# Substitutions in a minibinder against a Tuber NACHT-NTPase domain protein

The target was the NACHT-NTPase and P-loop NTPases N-terminal domain-containing protein from Tuber.

Target sequence: MPKQKPSSAKALYRAAASARFLAEDVRAALLICPQLPHVDEIIRGVDEIGGVLDGVLGGLRDGSEKEGLEREVVERCRRTLDAVVGVVDLFLEEEVEGY

Starting binder sequence: MKEEENEEEISSIFHSLFIEGEIDNIEEKISKLENIIETSSSDGQKISAYLLLILLYKFEGDDDEKAKEAFEKYKELLKKI

A model of the two together, with the target as the first chain:
């Protein structure tokens, strides 16, 4: 049997950190996609997600856990960020097709 | 009043995506967004509804076909405006 994995807390921390970096990358992509409707509102939403993920990372570092809620929060944040990436890709793909 | 109800629904779906990260009854929310697109007199509401519709299709199951379909309809709206 393989050794016990590092606790789910370590895996969660890595997932939260990965999502946090994704939020910054998505924010940068939104700044170069001004044709996207309501891009300013989307950026604010991404910044809200970044703030939520900062809170999760701080709580995991301090050892203050909230059951399984933090896992659901990280998964939710990542799903929303991935959806935003998908929208950005649609708008950027349209510009490239203009070749 | 109808516009106010549309704004509340749009805001609620946005809040669910970005703040809560969970959307119950996603098919119902899609239907409501489609209704806003069909019936609203506000081009801004229609644009917001298309954005959310595309987001929901990407969020739920990465339904690229439906998301692209909604995107094509959005582009048609922009040509009429």
């Amino acid at each position: 049997m393989p050794k016990q994995k590092p606790s789910s807390a370590k895996a969660l921390y890595r997932a939260a950190a990965s999502a946090r970096f994704l939020a910054e990358d998505v924010r940068a992509a939104l700044l170069i996609c001004p044709q996207l409707p309501h891009v300013d509102e989307i950026i604010r939403g991404v910044d809200e997600i970044g703030g939520v993920l900062d809170g999760v990372l701080g709580g995991l570092r301090d050892g203050s856990e909230k059951e399984g809620l933090e896992r659901e929060v990280v998964e939710r944040c990542r799903r929303t960020l991935d959806a935003v990436v998908g929208v950005v890709d649609l708008f950027l793909e349209e510009e490239v097709e203009g070749y | 009043m109808k516009e106010e109800e549309n704004e509340e629904e749009i805001s609620s779906i946005f809040h669910s995506l970005f703040i809560e990260g969970e959307i119950d009854n996603i098919e119902e929310k899609i239907s409501k967004l489609e209704n806003i697109i069909e019936t609203s007199s506000s081009d801004g509401q229609k644009i917001s509804a298309y954005l959310l519709l595309i987001l929901l299709y990407k969020f739920e199951g990465d339904d690229d076909e439906k998301a692209k379909e909604a995107f094509e309809k959005y582009k048609e709206l922009l040509k009429k405006i």

All structures and binding effects described here came from computation, and none was measured.

## Round 1: L17->F, E20->A and I54->E

Swapping in L17->F, E20->A and I54->E left a far weaker predicted binder than the parent sequence (the best design so far, here the starting one). In the binder's loop, L17 and E20 had made backbone hydrogen bonds with target T80 and R76, while I54, in helix 3, had rested against target V87. The variant could not be placed reliably on the target. A charge beside valine was plausibly costly, but no single substitution could be blamed.

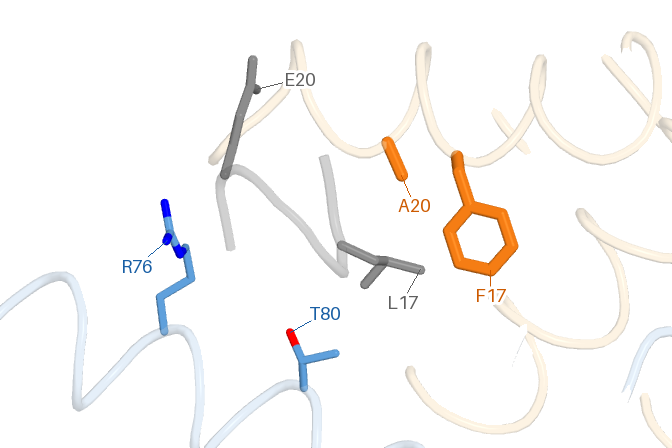
L17->F and E20->A near target R76 and T80, with the variant laid onto the earlier pose, old side chains in gray, new ones in orange and target residues in blue. In every panel, a dashed line is a polar contact in that particular model; only those that persist from model to model count as bonds in the text.

## Round 2: K58->G

Introducing K58->G brought a steep decline in predicted binding. The helix 3 lysine had lain against target A83, G86 and L90, a reminder that its long carbon chain can act as a nonpolar surface. With glycine, no dependable binding position emerged, perhaps because glycine both removed the side chain and loosened the helix.

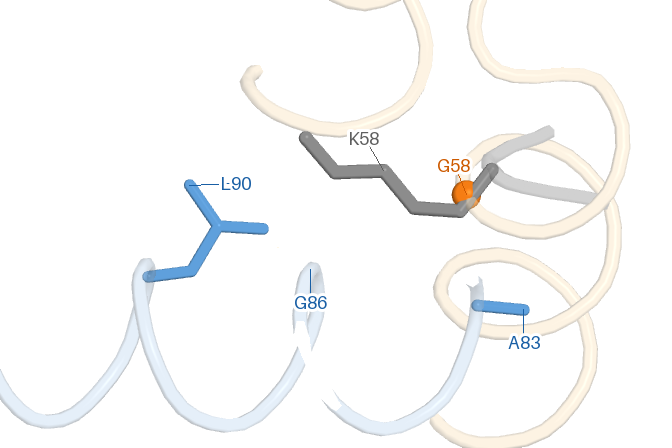
K58->G near target A83, G86 and L90, with the variant laid onto the earlier pose.

## Round 3: I19->D, E20->Y and G21->W

Together, I19->D, E20->Y and G21->W were likely a major setback, and left the modelled pose uncertain. In the parent's loop, I19 had touched target E48, E20 had a backbone hydrogen bond with target R76, and G21 had grazed target R76 and T80. Aspartate might have repelled E48, or the bulky rings might have distorted the loop, but these effects were not separated.

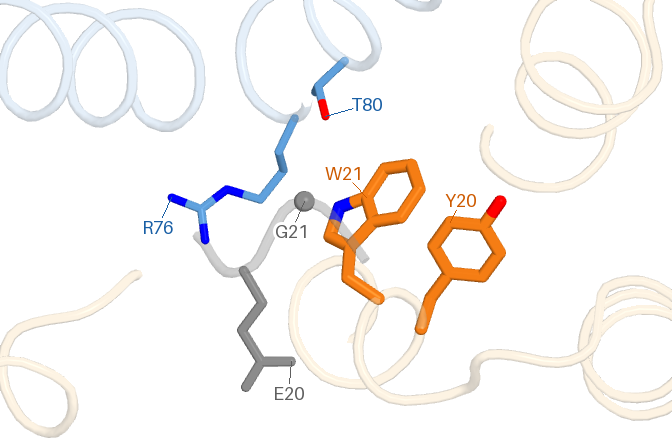
G21->W and E20->Y near target R76 and T80, with the variant laid onto the earlier pose.

## Round 4: F59->D

The F59->D variant was predicted to bind much less strongly than the parent sequence. The phenylalanine, in helix 3, had leaned on target R79 and T80, whereas the variant had no convincing pose. An acid might look like a natural partner for arginine, but the ring's broad surface apparently mattered more.

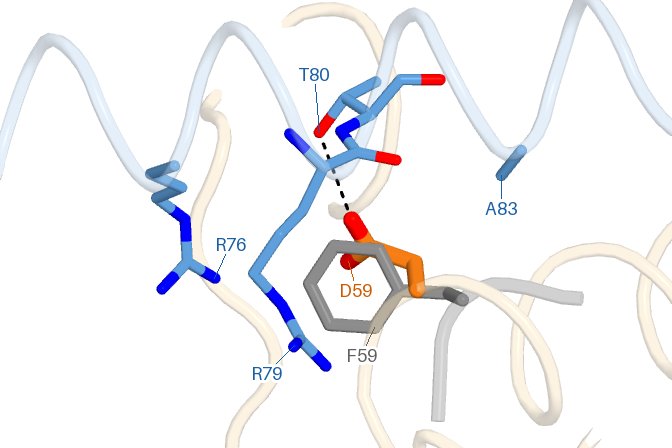
F59->D with target R76, R79, T80 and A83.

## Round 5: F71->R

With F71->R swapped in, the binder ended up far weaker in the prediction. F71, in helix 4, had nestled against target L90 and F91, and the arginine variant found no reliable placement. A charged group was probably a poor substitute for a ring on this hydrophobic patch.

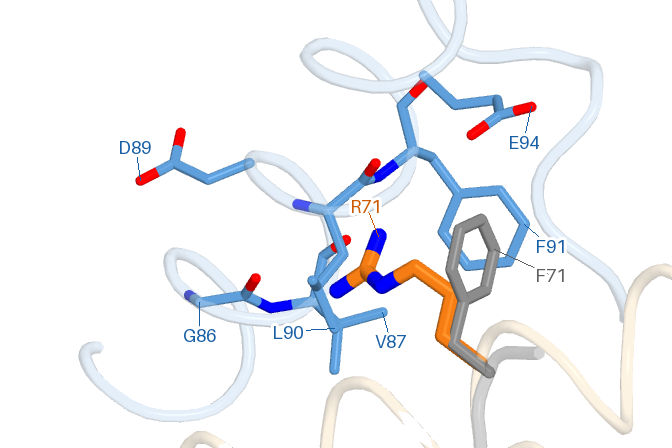
F71->R near target G86, V87, D89, L90, F91 and E94, with the variant laid onto the earlier pose.

## Round 6: K68->E

Introducing K68->E gave a large drop in computed binding. K68, in helix 4, had no persistent contact with the target, yet the variant's pose became uncertain. The contacts did not explain this, though adding negative charge to an already acidic binder may have contributed.

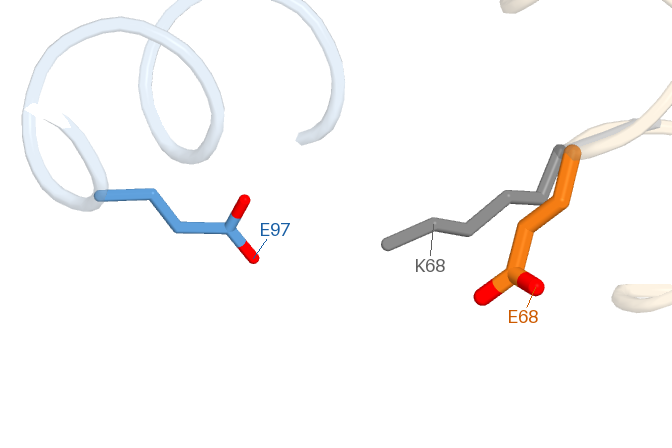
K68->E near target E97, with the variant laid onto the earlier pose.

## Round 7: L78->K

L78->K was likely a large improvement, and the variant became the parent sequence. Neither leucine nor lysine at this helix 4 position touched the target consistently, so direct contacts offered no explanation. An indirect effect on the binder's charge or helix arrangement was possible.

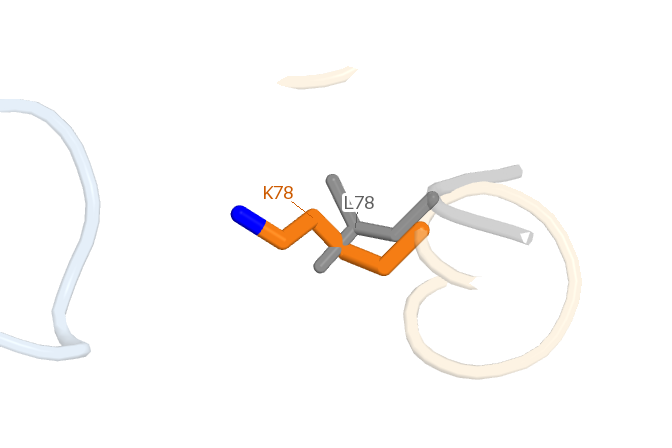
L78->K, with no target residue close enough to be drawn.

## Round 8: S11->K

The S11->K variant seemed, by prediction, to bind about as strongly as the parent sequence, and it was not kept. This helix 1 position made no lasting target contact with either side chain. Evidently, added positive charge did not help everywhere.

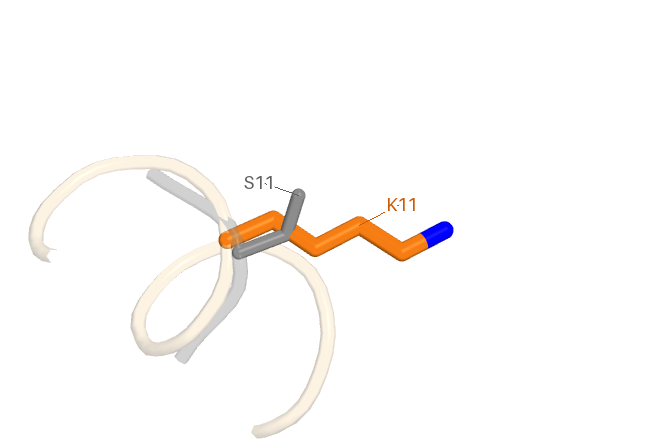
S11->K, with no target residue near enough to be shown.

## Round 9: A67->M

Swapping in A67->M produced a much weaker modelled binder. Alanine and methionine at this helix 4 position both only brushed target L90, so the contacts left the loss unexplained. The larger side chain may have crowded the binder's own helices.

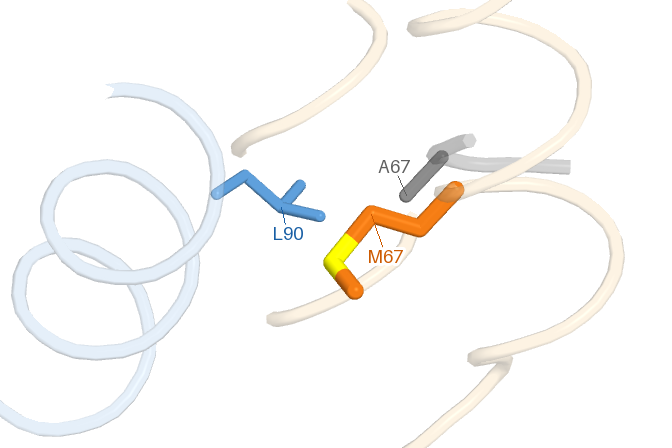
A67->M with target L90.

## Round 10: I19->K, K58->S and Y74->L

Introducing I19->K, K58->S and Y74->L improved predicted binding, and all were carried forward. The binder shifted on the target. K19 lost isoleucine's contact with target E48, and S58 traded lysine's contacts with target A83, G86 and L90 for a backbone hydrogen bond with target R79. Y74 had touched target P37 and F91, whereas L74 sat against target V87, L90 and F91, a good chemical match for leucine.

In helix 1, binder E7 and S11 gained hydrogen bonds to target H38 and E41, and binder I10 reached H38. In the loop, L17 lost its bond with target T80, and F18 left target I42 and V84. No substitution could take sole credit, but lysine at position 58 was evidently dispensable in this setting.

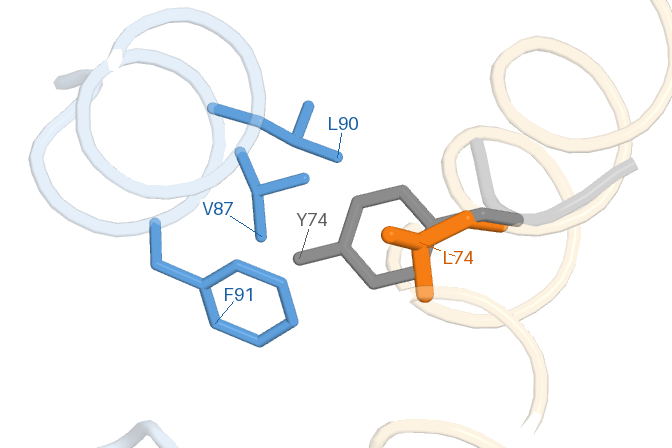
Y74->L with target V87, L90 and F91, with the old binder laid onto the new pose.

## Round 11: G44->S, L55->K and F59->L

The combination of G44->S, L55->K and F59->L, all in helix 3, was likely a severe setback. S44 met target P37 more fully than glycine had. K55 gave up leucine's contacts with target A83 and V84 and instead touched and hydrogen-bonded to target T80. L59 still met target R76 and R79, but without F59's backbone bond with R79.

Binder E60, F71 and L74 also lost contacts with target R79, V87 and F91, respectively. Placing a charge at the hydrophobic position 55 was a plausible cause, though it was not isolated.

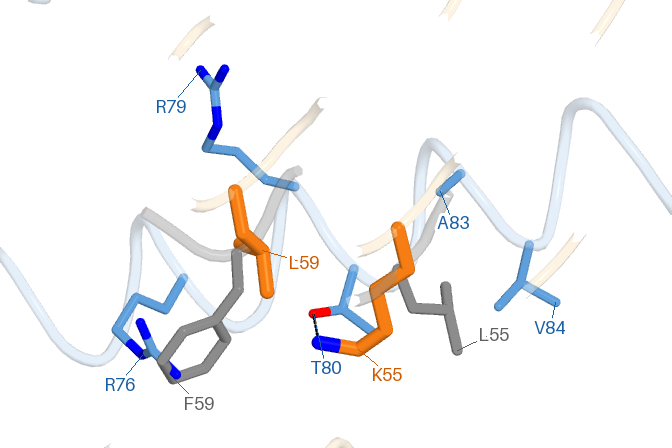
F59->L and L55->K with target R76, R79, T80, A83 and V84.

## Round 12: L55->G

The L55->G variant was expected to bind far less strongly than the parent sequence. Leucine had covered target A83 and V84, while glycine scarcely reached A83. Binder F14, E60 and F71 also lost contacts with target E41, R79 and V87, respectively. As with lysine at this position, removing the hydrophobic side chain appeared to unsettle the wider interface.

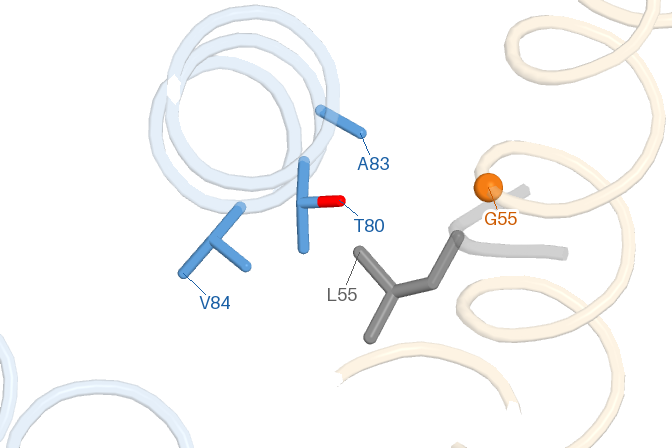
L55->G with target T80, A83 and V84.

## Round 13: E60->Q

With E60->Q swapped in, the binder ended up stronger in the prediction and became the parent sequence. E60, in helix 3, had made a backbone hydrogen bond with target R79, which Q60 only skimmed, so the local contact did not explain the gain.

Elsewhere, binder E20 gained a backbone bond with target E48, and binder L51 and I54 settled against target P37 and V87. The hydrogen bonds from binder E7 and S11 disappeared, as did binder I47's contact with target F91. Removing the charge may have allowed a better overall fit.

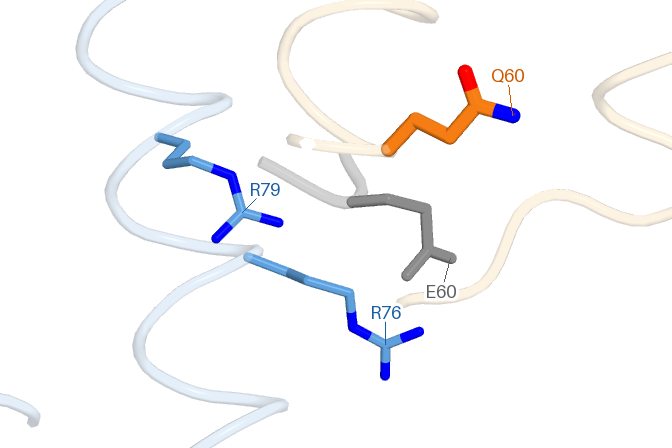
E60->Q with target R76 and R79.

## Round 14: F59->E

Introducing F59->E led to a decline in predicted binding. Glutamate kept phenylalanine's contact with target R76 but lost the backbone bond with target R79, and formed no salt bridge with either. Binder E7, S11 and I47 regained their earlier contacts, while binder E20 lost target E48 and binder L51 left target L36 and P37. As with aspartate, charge apparently could not replace the ring.

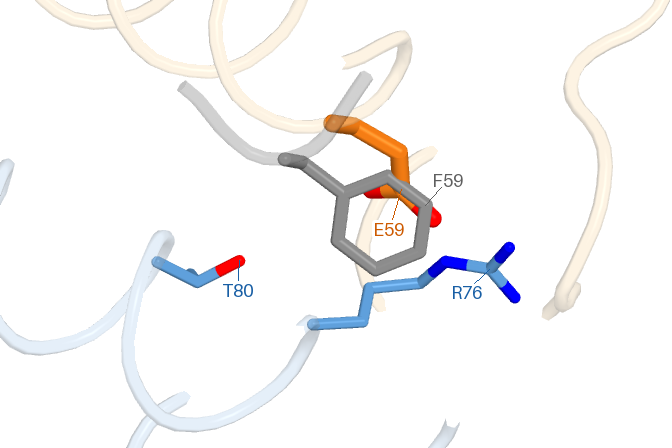
F59->E with target R76 and T80.

## Round 15: F14->Q, E22->D and K78->P

Taken together, F14->Q, E22->D and K78->P were likely a large setback, with no trustworthy pose remaining. In the parent sequence, F14 of helix 1 had lain across target H38, E41 and I42 and made a backbone bond with target R44. Loop residue E22 had formed a salt bridge with target R76, and K78 by then rested on target L90 and F91. Losing a ring, shortening an acid and putting proline in a helix could each have hurt.

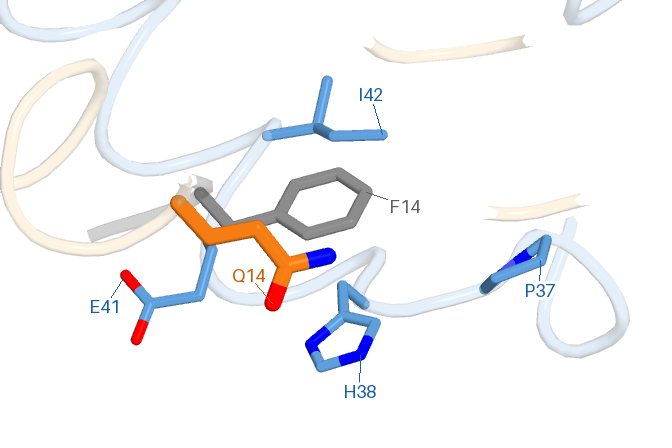
F14->Q near target P37, H38, E41 and I42, with the variant laid onto the earlier pose.

## Round 16: H15->Y, I54->M and G61->D

The variant with H15->Y, I54->M and G61->D was computed to bind much less strongly than the parent sequence. In helix 1, Y15 lost histidine's backbone bond with target R44 and made no regular contact. M54 added target A83 to isoleucine's contact with target V87, while loop position 61 stayed at the fringe of target R79.

Binder E7 and S11 recovered their hydrogen bonds and binder L74 reached target V87, but binder E20 and L51 lost the same contacts as in round 14. The responsible substitution could not be identified.

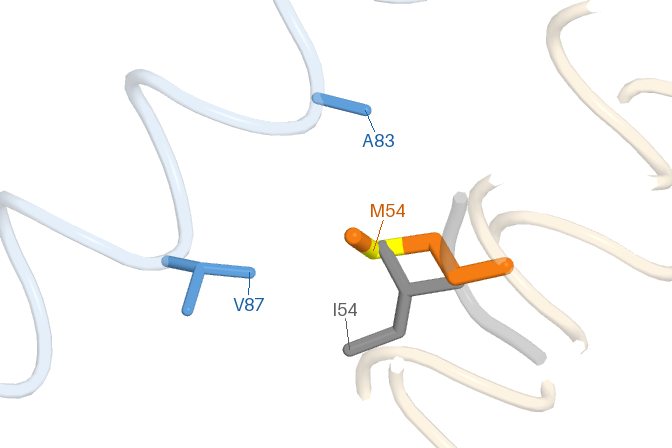
I54->M with target A83 and V87.

## Round 17: E76->K

Swapping in E76->K gave a weaker predicted binder. This position in binder helix 4 had no sustained target contact before or after, so the effect was presumably indirect. Binder E7, S11 and I47 again recovered their contacts, while binder E20 lost its bond with target E48, binder E22 its salt bridge with target R76, and binder L51 its contact with target L36.

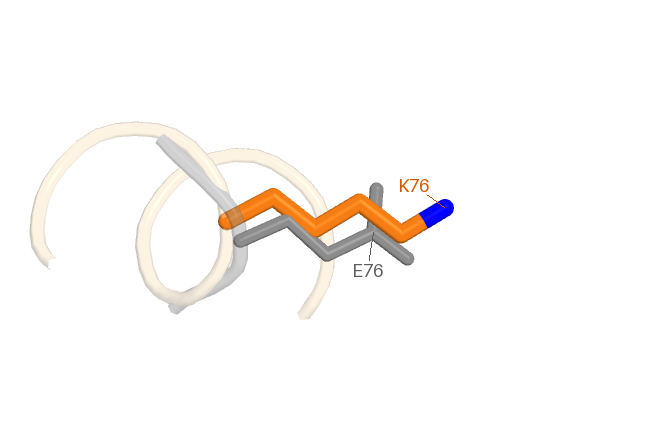
Binder E76->K, with no target residue close enough to be drawn.

## Round 18: I54->F

Introducing I54->F brought an improvement in predicted binding, and it was carried forward. Isoleucine had touched target V87, whereas phenylalanine spanned both A83 and V87. Binder G21 and Q60 also gained backbone bonds with target R76 and R79. The ring probably filled the space beside the small alanine well. Methionine had reached the same residues in round 16, but its companion substitutions prevented a fair comparison.

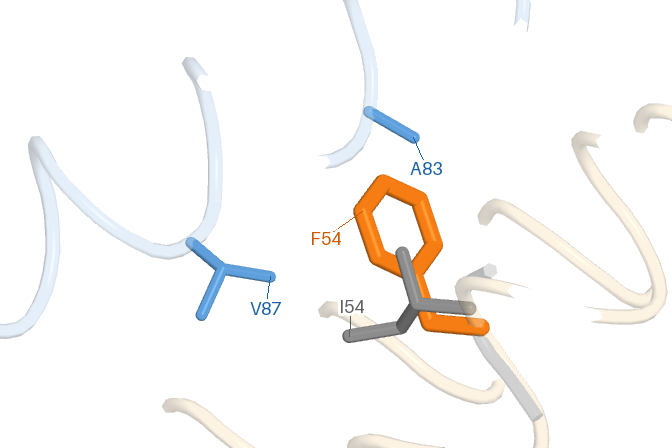
I54->F with target A83 and V87.

## Round 19: F59->E

F59->E, now alongside F54, was again likely a setback. Glutamate kept the contact with target R76 and the backbone bond with target R79, but lost phenylalanine's contact with target T80. Binder F18 gained target V84, while binder E20 and E22 lost their links to target E48 and R76. Since the R79 bond survived this time, the missing ring was the more consistent explanation for both glutamate results.

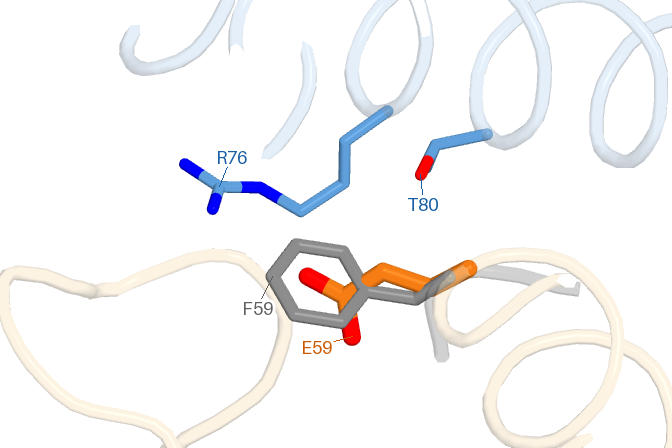
F59->E in the F54 binder, with target R76 and T80.

## The final design

The best design came from round 18 and carried I19->K, I54->F, K58->S, E60->Q, Y74->L and L78->K. It was predicted to bind far better than the starting design, with a confidently modelled interface.

Final binder sequence: MKEEENEEEISSIFHSLFKEGEIDNIEEKISKLENIIETSSSDGQKISAYLLLFLLYSFQGDDDEKAKEAFEKLKELKKKI

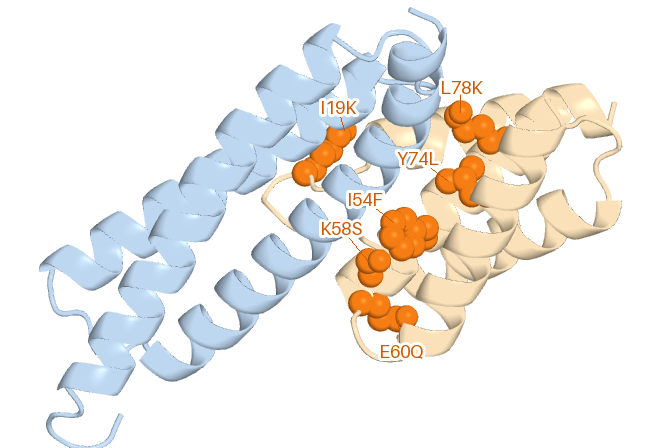
The whole final complex, with the target in pale blue, the binder in pale orange and side chains that differ from the start as orange spheres.

## What this target wants from a binder

The predictions favored hydrophobic side chains along the target helix bearing A83, V84, V87, L90 and F91. Binder F54 and L55 covered the A83 to V87 stretch, F71 and L74 met the area around L90, and K75 and K78 lay against the same patch. Binder L51 linked target V87 to L36 and P37. On the neighboring target helix, binder F14 covered E41 and I42, H15 hydrogen-bonded to E41, and F18 spanned G45 and I49 while also reaching T80.

Around target R76, R79 and T80, the predictions favored an aromatic ring at binder position 59 and neutral glutamine over glutamate at 60. Binder G21, S58, F59 and Q60 made backbone hydrogen bonds with these arginines, and E22 supplied a salt bridge to R76. Binder E20 added a backbone bond with target E48.

They disfavored acids at binder position 59, arginine at 71, glycine at 55 or 58, and methionine at 67. Charge changes without direct contacts needed individual judgment: lysine was favored at binder position 78, made little difference at 11 and was disfavored at 76, while glutamate at 68 was strongly disfavored.